User: The target is a transporter from Ureibacillus, and the binder is an antibody Fv.

Target sequence: MTPPTTPPPSFTPQLSSFQGTQEFSRRSGGRGIGRCLFRNTFVWLTNGNSFWFYPMFALGNSIIGYRWRGNRGWVYDVLNRNRIAFFQCY

Starting design: VH: QVQLVQSGAEVKKPGASVKVSCKASGYTFTDYNIHWVRQAPGQGLEWVGWIRPKNGITFYAQKFRGRVTMTRDTSISTAYMELSRLRSDDTAVYYCARGPNGEETDSTWFDPWGRGTLVTVSS VL: QAVLTQPPSVSGAPGQRVTISCTGSSSNSGGLEAVHWYQQLPGTAPKLLIYENNKRPSGVPDRFSGSKSGTSASLAITGLQAEDEADYYCQSDDDSLRALVFGGGTQLTVL

This is the structural model for those sequences.
């Protein structure tokens, strides 16, 4: 697997007020992230951390890809589907 | 000096609601999440959830979903936690605490903490 | 109850070294995440003591140190002093609970 050749969008995405409510936070937030493969995806974790991610492969609860780490660029990472609170792909 | 200043103690009856405030100073309020943690008398620490002040996004521990609402007012750098349908076992000190800037870290710790707000629920 | 297991109490004499363990439960599948430690003096709010396993925030003496190996983490206190008498909590993420979790706490008594 090779990382994306371009950085992610420079903006920080916002969830809509209706989609960002308590109702959305009750779901397993990683469901459906497979539709975002090979897309710039903004991820909010259940612990409150958030970042740009580039998902490339999903195997069970493991979402494999690259996380944007600013000056370090795209860095290989594996997310646990259960740690994802919300996501939005572009 | 980074500070979190919480509202004063509350006494409530079962079935009522309580709203606790947490005013931040000494840093850019919208850059860091606010977490809520409670401690029943003589007991340990229990995480309630967080709010992201930049956009109002919240995430609650399963136990509190349906009873807790976290909000904020960015114009006065203040976060709020409201707990409804109170029971006697909701008696606890409720702390707000600042999480880290999550873009730079992989995990979440709490620094600083507010001094806590005692909520007593008695019949 | 507590996802992270700590001994309920430890004790030591002034000047001695004590350690407090923090062990992940079976619900922490895939190992223990980064561990953070808090000191709670009687009647006060918790205070961050160690973050990300072994880092000390400014103002915390170097006689406090942390380590992590596999599913277990440890807080070490050397040169034990009377003012160290407090409750100590570990804290981490739990993927299964989708929550931040604390250990049950350890009461340190200085003899």
């Amino acid at each position: 697997m090779t990382p994306p050749t371009t950085p992610p969008p420079s903006f920080t995405p916002q969830l809509s007020s209706f989609q960002g409510t308590q109702e959305f936070s009750r779901r397993s937030g990683g469901r459906g992230i497979g539709r975002c493969l090979f897309r710039n995806t903004f991820v909010w974790l259940t612990n409150g951390n958030s970042f740009w991610f580039y998902p490339m492969f999903a195997l069970g609860n493991s979402i494999i890809g690259y996380r944007w780490r600013g000056n370090r660029g795209w860095v290989y990472d594996v997310l646990n589907r259960n740690r994802i609170a919300f996501f939005q792909c572009y | 000096q980074v500070q979190l200043v919480q509202s004063g103690a509350e006494v409530k009856k079962p079935g009522a609601s309580v709203k606790v405030s947490c005013k931040a100073s000494g840093y850019t309020f919208t850059d860091y999440n606010i977490h809520w943690v409670r401690q029943a008398p003589g007991q340990g620490l229990e995480w309630v959830g967080w709010i992201r002040p930049k956009n109002g996004i919240t995430f609650y521990a399963q136990k509190f979903r349906g009873r807790v609402t976290m909000t904020r007012d960015t114009s006065i750098s203040t976060a709020y936690m409201e707990l409804s349908r109170l029971r006697s076992d909701d008696t606890a000190v409720y702390y707000c605490a600042r999480g880290p800037n999550g873009e730079e870290t992989d995990s979440t710790w709490f620094d600083p903490w507010g001094r806590g707000t005692l909520v007593t629920v008695s019949s | 109850q507590a996802v992270l297991t700590q001994p309920p109490s430890v004790s030591g004499a002034p000047g001695q070294r004590v350690t407090i363990s923090c062990t992940g439960s079976s619900s922490n599948s895939g190992g223990l995440e980064a561990v953070h430690w808090y000191q709670q003096l009687p009647g006060t709010a918790p205070k961050l003591l160690i973050y990300e396993n072994n880092k000390r925030p400014s103002g915390v003496p170097d006689r406090f140190s942390g380590s992590k190996s596999g599913t277990s983490a440890s807080l070490a206190i050397t040169g034990l002093q009377a003012e160290d008498e407090a409750d100590y909590y570990c804290q981490s993420d739990d993927d299964s609970l989708r929550a931040l979790v604390f250990g049950g706490g350890t009461q340190l008594t200085v003899l």

How does this design sit on the target?

Reply: The structures and binding effects described here are computed predictions, not experimental findings. Numbering is sequential along each chain. HC and LC mark the binder's heavy and light chains, and unprefixed residues belong to the target.

CDR-H2 lies against Leu15 and the strand residues Trp44, Ala85 and Phe86. Both chains gather around the stretch from Thr46 to Asn49. In CDR-H3, HC Asp106 forms salt bridges with Arg67 and Arg69, while LC Glu33, LC Asp93 and LC Asp95 pair with the helical Arg83.

User: What does HC S107Q do?

Reply: HC Ser107, in CDR-H3, only grazes Asn47 and Asn49. The design ranks far lower than the start, which remains the reference, meaning the best design so far. No reliable pose emerges, so I can only infer that glutamine is too large for this spot.

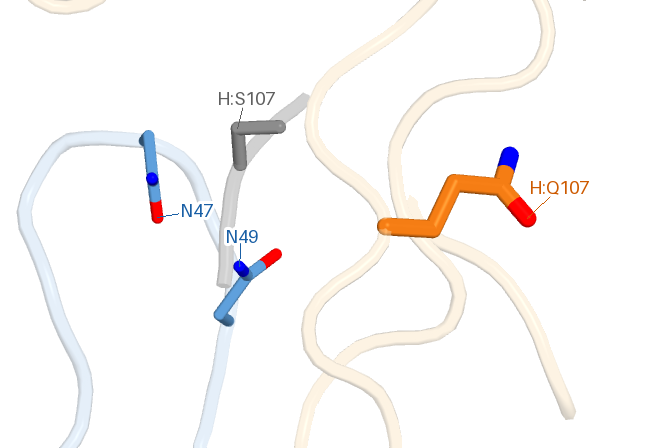
HC S107Q is overlaid on the reference pose near Asn47 and Asn49, with the old side chain gray, the new one orange and target residues blue. Dashes in these pictures mark polar contacts in a single prediction; the text goes by what most predictions agree on, which may be fewer bonds.

User: How about HC T58Q + LC G30L?

Reply: HC Thr58, in CDR-H2, brushes Gln22 and Phe86, and LC Gly30, in CDR-L1, has no lasting target contact. The pair is predicted to improve binding and becomes the reference. HC Gln58 hydrogen-bonds to Gln19, and neighbouring HC Phe59 gains contact with Phe86, while LC Leu30 stays off the target. The new contacts may help, but the two swaps' effects cannot be separated.

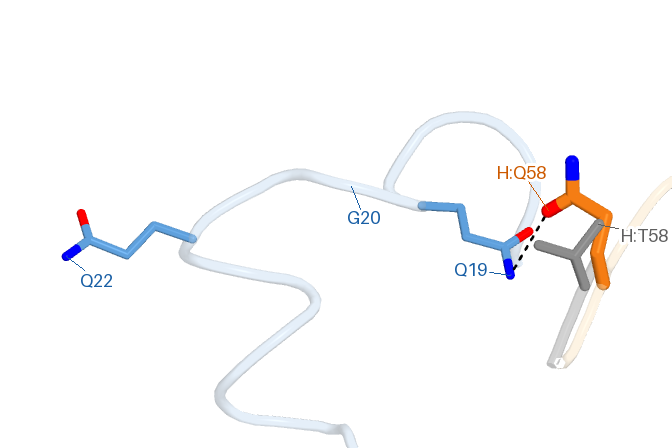
HC T58Q is shown with Gln19, Gly20 and Gln22.

User: What happens with HC I57R?

Reply: HC Ile57, in CDR-H2, rests against Leu15, Trp44 and Phe86. Arginine is predicted to impair binding severely, so isoleucine stays. The complex cannot be placed with confidence. A long, charged side chain probably suits this hydrophobic patch poorly.

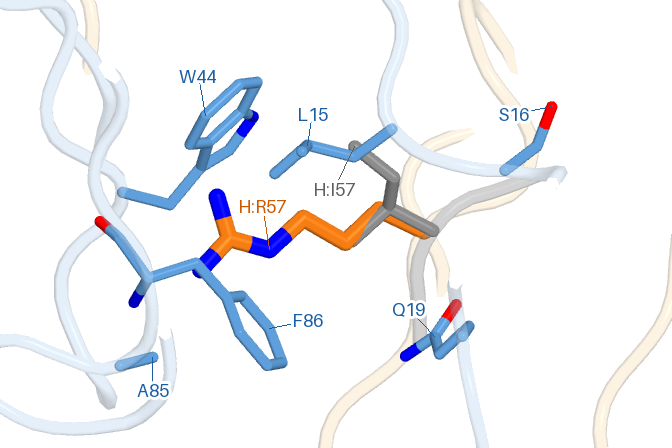
HC I57R is overlaid on the reference pose beside Leu15, Trp44 and Phe86.

User: And HC I57Y + HC Q58T + HC S107D?

Reply: HC Ile57 covers that same patch, HC Gln58 bonds to Gln19, and the backbone of HC Ser107 now bonds to Asn49. This design ranks far lower and is dropped. It has no dependable pose. Tyrosine may crowd the patch, or aspartate may bring charge into a tight space, but no single swap can be blamed.

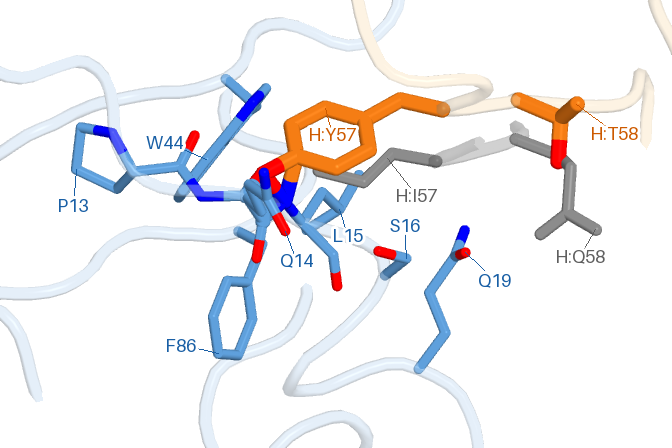
HC I57Y and HC Q58T appear with Leu15, Gln19, Trp44 and Phe86.

User: What about HC E104D?

Reply: HC Glu104, in CDR-H3, makes only glancing contact with Arg67. With aspartate the design ranks higher, and the swap is kept. HC Asp104 lies against Arg69 and forms salt bridges with Arg69 and Arg72. The charge is unchanged, so the likely benefit is placement: a side chain one carbon shorter holds its carboxylate where both arginines can reach it.

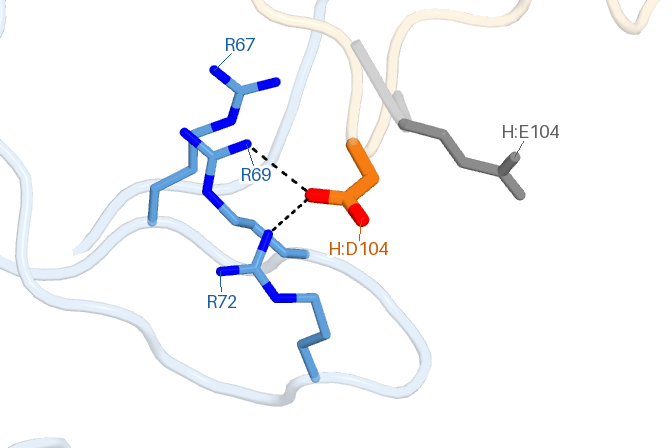
HC E104D is shown among Arg67, Arg69 and Arg72.

User: How does HC G102D fare?

Reply: HC Gly102, in the same loop, hydrogen-bonds through its backbone to Arg67. The swap is predicted to improve binding and joins the reference. HC Asp102 loses that bond and merely skims Ser50, while LC Asp93 gains packing against Arg83. These contacts do not clearly explain the gain, though extra negative charge near an arginine-rich surface could help.

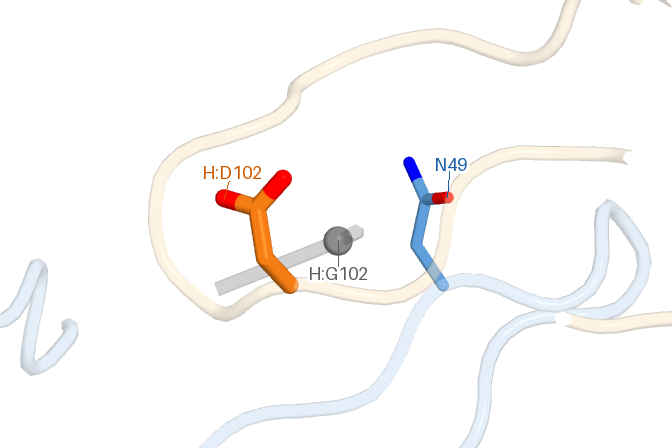
HC G102D is drawn beside Asn49.

User: What does HC D104Y do?

Reply: HC Asp104 holds the salt bridges to Arg69 and Arg72. The tyrosine design ranks far lower, so aspartate remains. HC Tyr104 leans on Arg69 and Asn71 and bonds to the Asn71 backbone, but both salt bridges are gone. Neutral contacts apparently cannot replace a well-placed charge here.

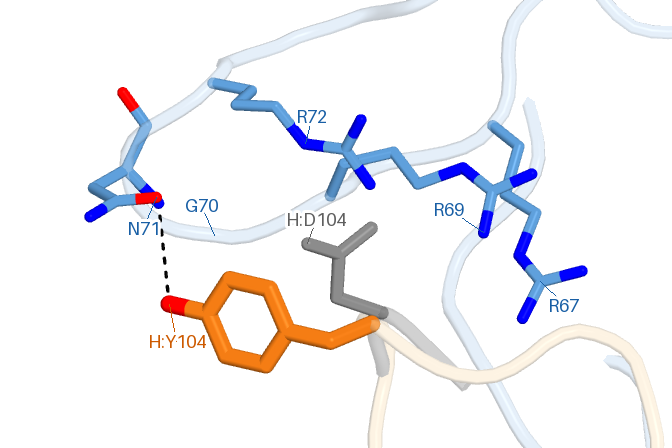
HC D104Y appears with Arg69, Asn71 and Arg72.

User: What about HC N55T + HC T108V + LC E33Y?

Reply: HC Asn55, in CDR-H2, lightly touches Pro13, Gln14 and Trp44. HC Thr108, in CDR-H3, sits against Asn47 and hydrogen-bonds to its backbone and to Asn49. LC Glu33, in CDR-L1, pairs with Arg83. Together the swaps are predicted to improve binding, and all are carried forward.

HC Thr55 now packs against Gln14, HC Val108 against Asn47 and LC Tyr33 against Arg83, while LC Asp93 loses its packing on Arg83. Close fit may outweigh the lost polar bonds, since polar groups must shed water to bind, but the credit belongs to the set.

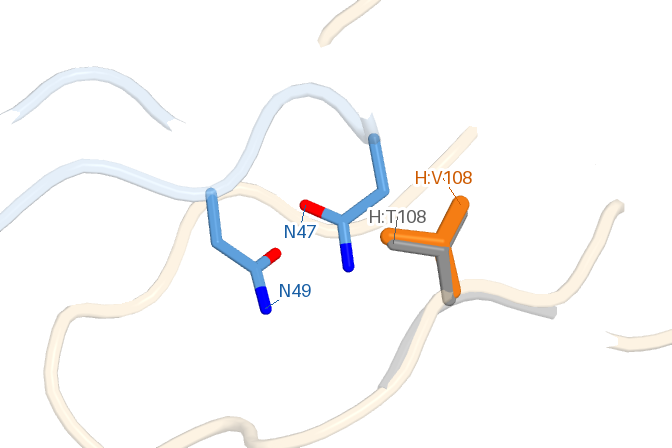
HC T108V is shown with Asn47 and Asn49.

User: And HC Q58T + HC E103Y?

Reply: HC Gln58 by now only brushes Phe86. HC Glu103, in CDR-H3, lies along Arg69 and Gly70, its backbone bonded to Arg67. The design ranks lower and is set aside. HC Thr58 grazes Gln19 and Phe86, and HC Tyr103 keeps the old contacts while adding Phe51. The contacts leave the decline unexplained, and either swap could be responsible.

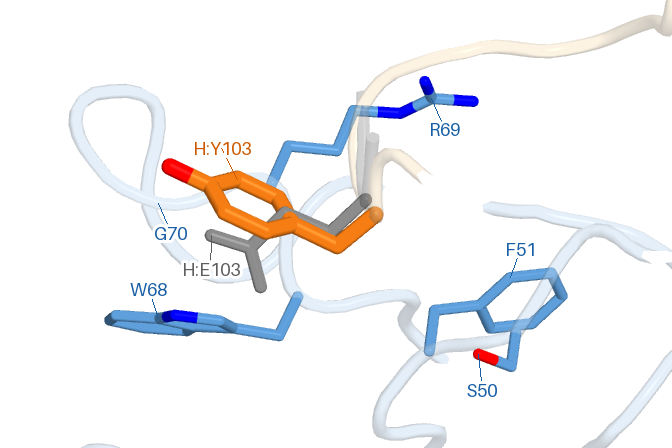
HC E103Y is drawn near Phe51, Arg69 and Gly70.

User: What happens with LC R98G?

Reply: LC Arg98, in CDR-L3, rests on Thr46 and hydrogen-bonds to the backbones of Asn82 and Ile84. Glycine is predicted to impair binding, so the reference stands. LC Gly98 makes just a backbone bond to Thr46. New bonds appear elsewhere, from HC Arg52 to Gly48, HC Glu103 to Gly70 and HC Asp104 to Arg69, but they seem not to make up for arginine's reach.

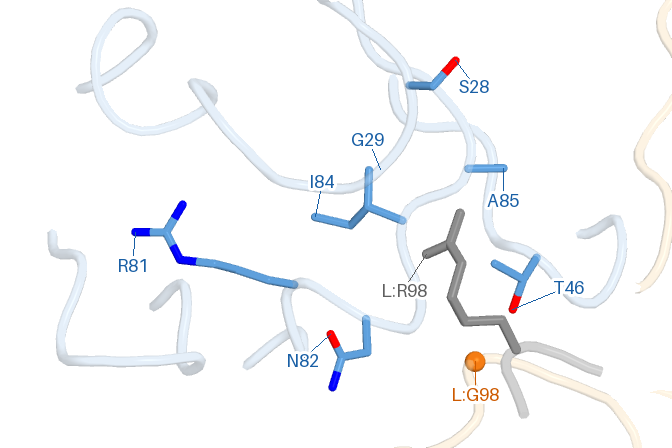
LC R98G is shown with Thr46, Asn82 and Ile84.

User: How about HC G56N?

Reply: HC Gly56, in CDR-H2, has no persistent contact with the target. The design ranks about level with the reference and is not adopted. Asparagine finds no steady partner either, which probably explains the indifference.

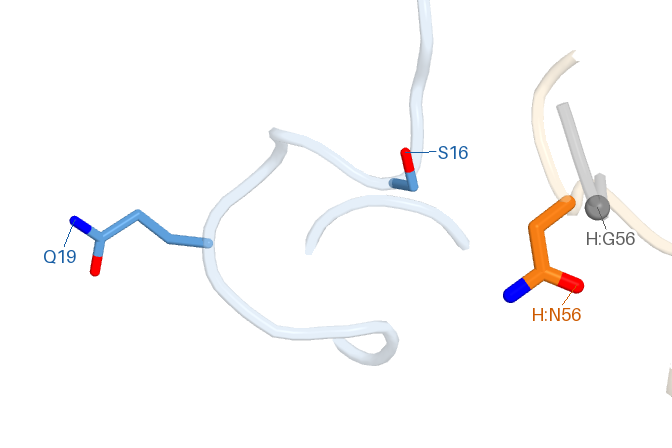
HC G56N appears with Ser16 and Gln19.

User: What does LC D95I do?

Reply: LC Asp95, in CDR-L3, hydrogen-bonds to Asn80 and lies against Arg83 in a salt bridge. Predicted binding is essentially unchanged, and aspartate stays. LC Ile95 packs against Asn80 and Asn82, which may offset the lost bonds. With LC Asp93 also near Arg83, this charge may be dispensable.

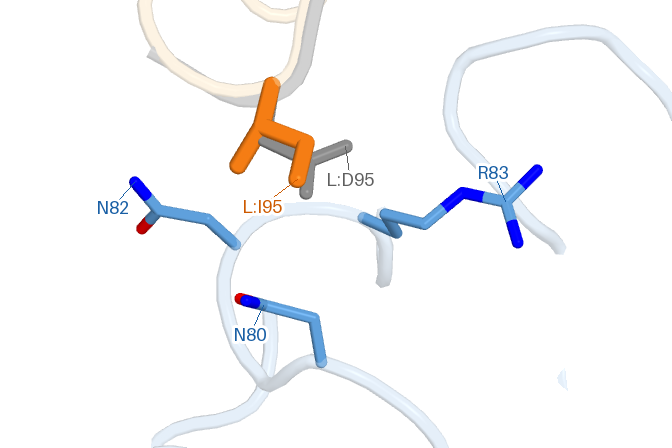
LC D95I is drawn with Asn80, Asn82 and Arg83.

User: And HC Q58S?

Reply: HC Gln58 has just its faint contact with Phe86. The ranking hardly moves, so glutamine is retained. HC Ser58 skims Gly20 and Phe86, while HC Phe59 picks up Ser25, and HC Tyr60 and HC Arg65 meet Gln22. Glutamine's side chain seems to contribute little at this stage.

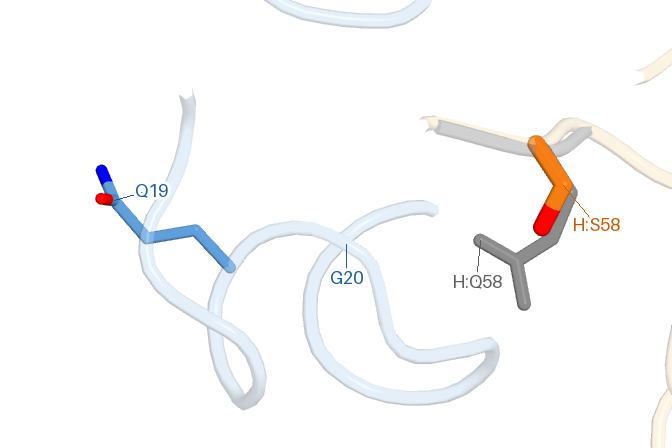
HC Q58S is shown near Gln19 and Gly20.

User: How does HC E103V fare?

Reply: HC Glu103 contacts Arg69 and Gly70 and bonds through its backbone to Arg67. Valine ranks about the same and is not taken up. It preserves the backbone bond and the Arg69 contact, suggesting that the main chain matters more here than the charge. Lost charge alone is therefore an unlikely explanation for the earlier design containing HC E103Y.

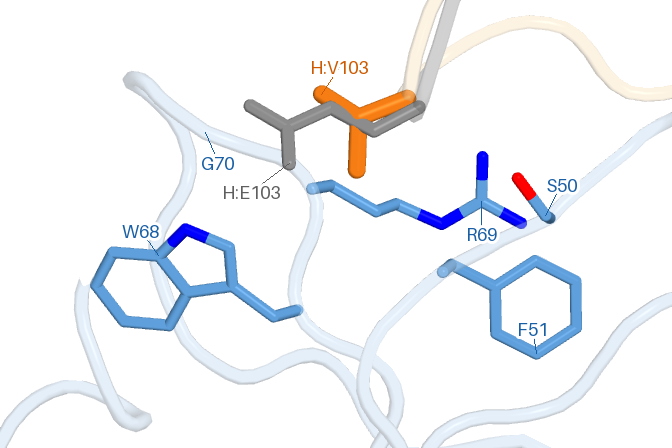
HC E103V appears beside Phe51, Arg69 and Gly70.

User: What about LC Y33W?

Reply: LC Tyr33 lies against Arg83. The swap is predicted to leave binding much as it is, and tyrosine stays. LC Trp33 covers the same arginine, and HC Asp106 gains a backbone bond to Asn49. Either aromatic ring plausibly offers a face for the arginine's flat, positive end.

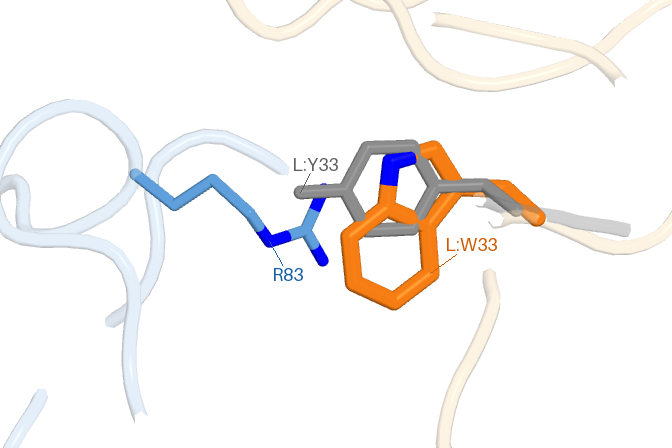
LC Y33W is drawn with Arg83.

User: What happens with LC R98E?

Reply: LC Arg98 touches Thr46 and bonds to the Asn82 and Ile84 backbones. Glutamate is predicted to impair binding sharply and is discarded. It keeps no stable target contact. Arginine can donate hydrogen bonds to backbone carbonyls, whereas a carboxylate cannot and may repel them, which could be why it costs more than glycine.

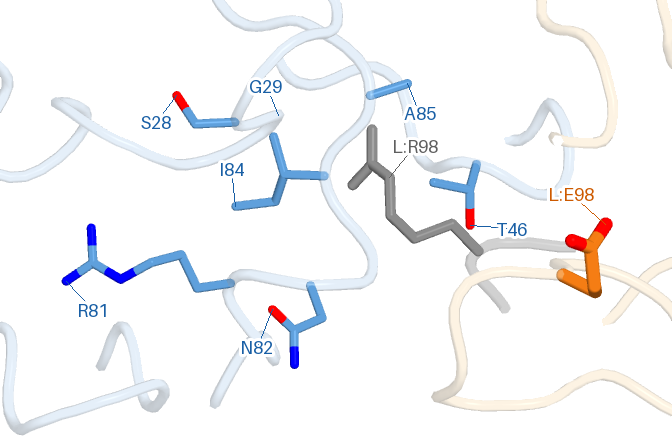
LC R98E appears with Thr46, Asn82 and Ile84.

User: How about HC W50N?

Reply: HC Trp50, in CDR-H2, spans Thr46, Asn47 and Gly48 and bonds to the Thr46 backbone. This design ranks lower, leaving the reference in place. HC Asn50 bonds to the backbones of Thr46 and Asn47 but lacks the ring's packing. HC Thr55 also loses Gln14, and HC Ile57 and HC Phe59 lose Phe86, although LC Asp95 gains packing on Asn80. The large ring probably helps seat the whole loop.

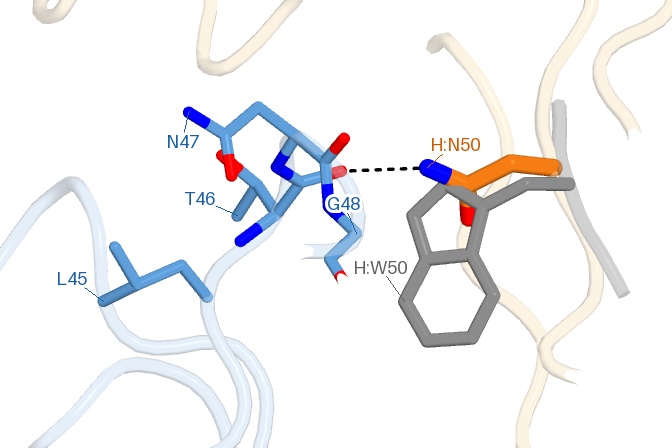
HC W50N is shown with Thr46, Asn47 and Gly48.

User: And HC F59L?

Reply: HC Phe59, in CDR-H2, presses against Thr46, Ala85 and Phe86. Leucine ranks far lower, so phenylalanine is kept. HC Leu59 touches the same residues, so the contacts alone do not explain the drop. A broad, flat ring may fill this surface better than a smaller, branched side chain.

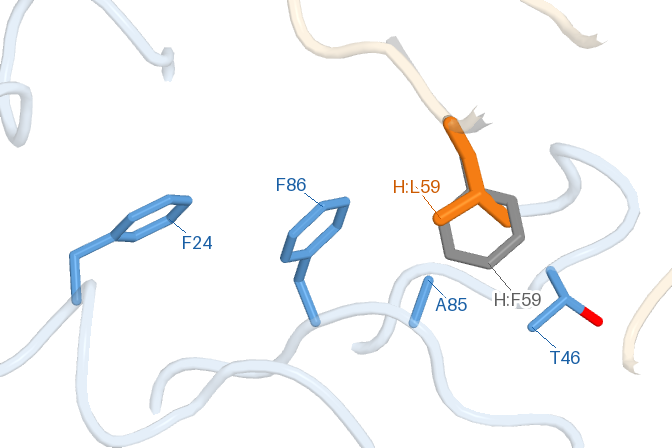
HC F59L is drawn among Phe24, Thr46, Ala85 and Phe86.

User: Which design is best overall?

Reply: It is the current reference, carrying HC N55T + HC T58Q + HC G102D + HC E104D + HC T108V + LC G30L + LC E33Y. It ranks far higher than the start, and its interface is predicted with confidence.

Final design: VH: QVQLVQSGAEVKKPGASVKVSCKASGYTFTDYNIHWVRQAPGQGLEWVGWIRPKTGIQFYAQKFRGRVTMTRDTSISTAYMELSRLRSDDTAVYYCARGPNDEDTDSVWFDPWGRGTLVTVSS VL: QAVLTQPPSVSGAPGQRVTISCTGSSSNSLGLYAVHWYQQLPGTAPKLLIYENNKRPSGVPDRFSGSKSGTSASLAITGLQAEDEADYYCQSDDDSLRALVFGGGTQLTVL

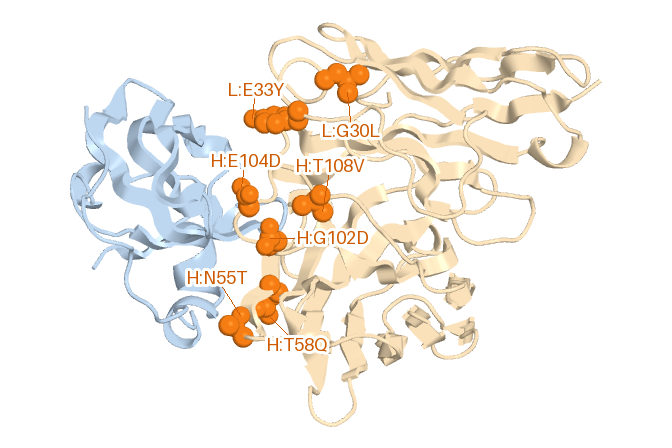
The whole final complex shows the target in pale blue and the binder in pale orange, with side chains that differ from the start as orange spheres.

User: What does this target want from a binder?

Reply: The predictions favor well-fitted hydrophobic side chains in CDR-H2: HC Trp50 over Thr46 to Gly48, HC Ile57 on Leu15, Trp44 and Phe86, and HC Phe59 on Thr46, Ala85 and Phe86. They also favor an acidic CDR-H3, especially the short HC Asp104 by Arg69 and Arg72, along with HC Asp102. HC Asp106 keeps its salt bridges, though no swap tests it. On the light chain they favor LC Arg98 for reaching the target backbone, and accept either tyrosine or tryptophan at LC 33 against Arg83.

The modelled interface tolerates the single swaps tried at HC 56, HC 58, HC 103 and LC 95. The predictions argue against shrinking the CDR-H2 aromatics, putting arginine on the hydrophobic patch, trading HC Asp104 for tyrosine, enlarging HC Ser107 to glutamine, or replacing LC Arg98, above all with an acid.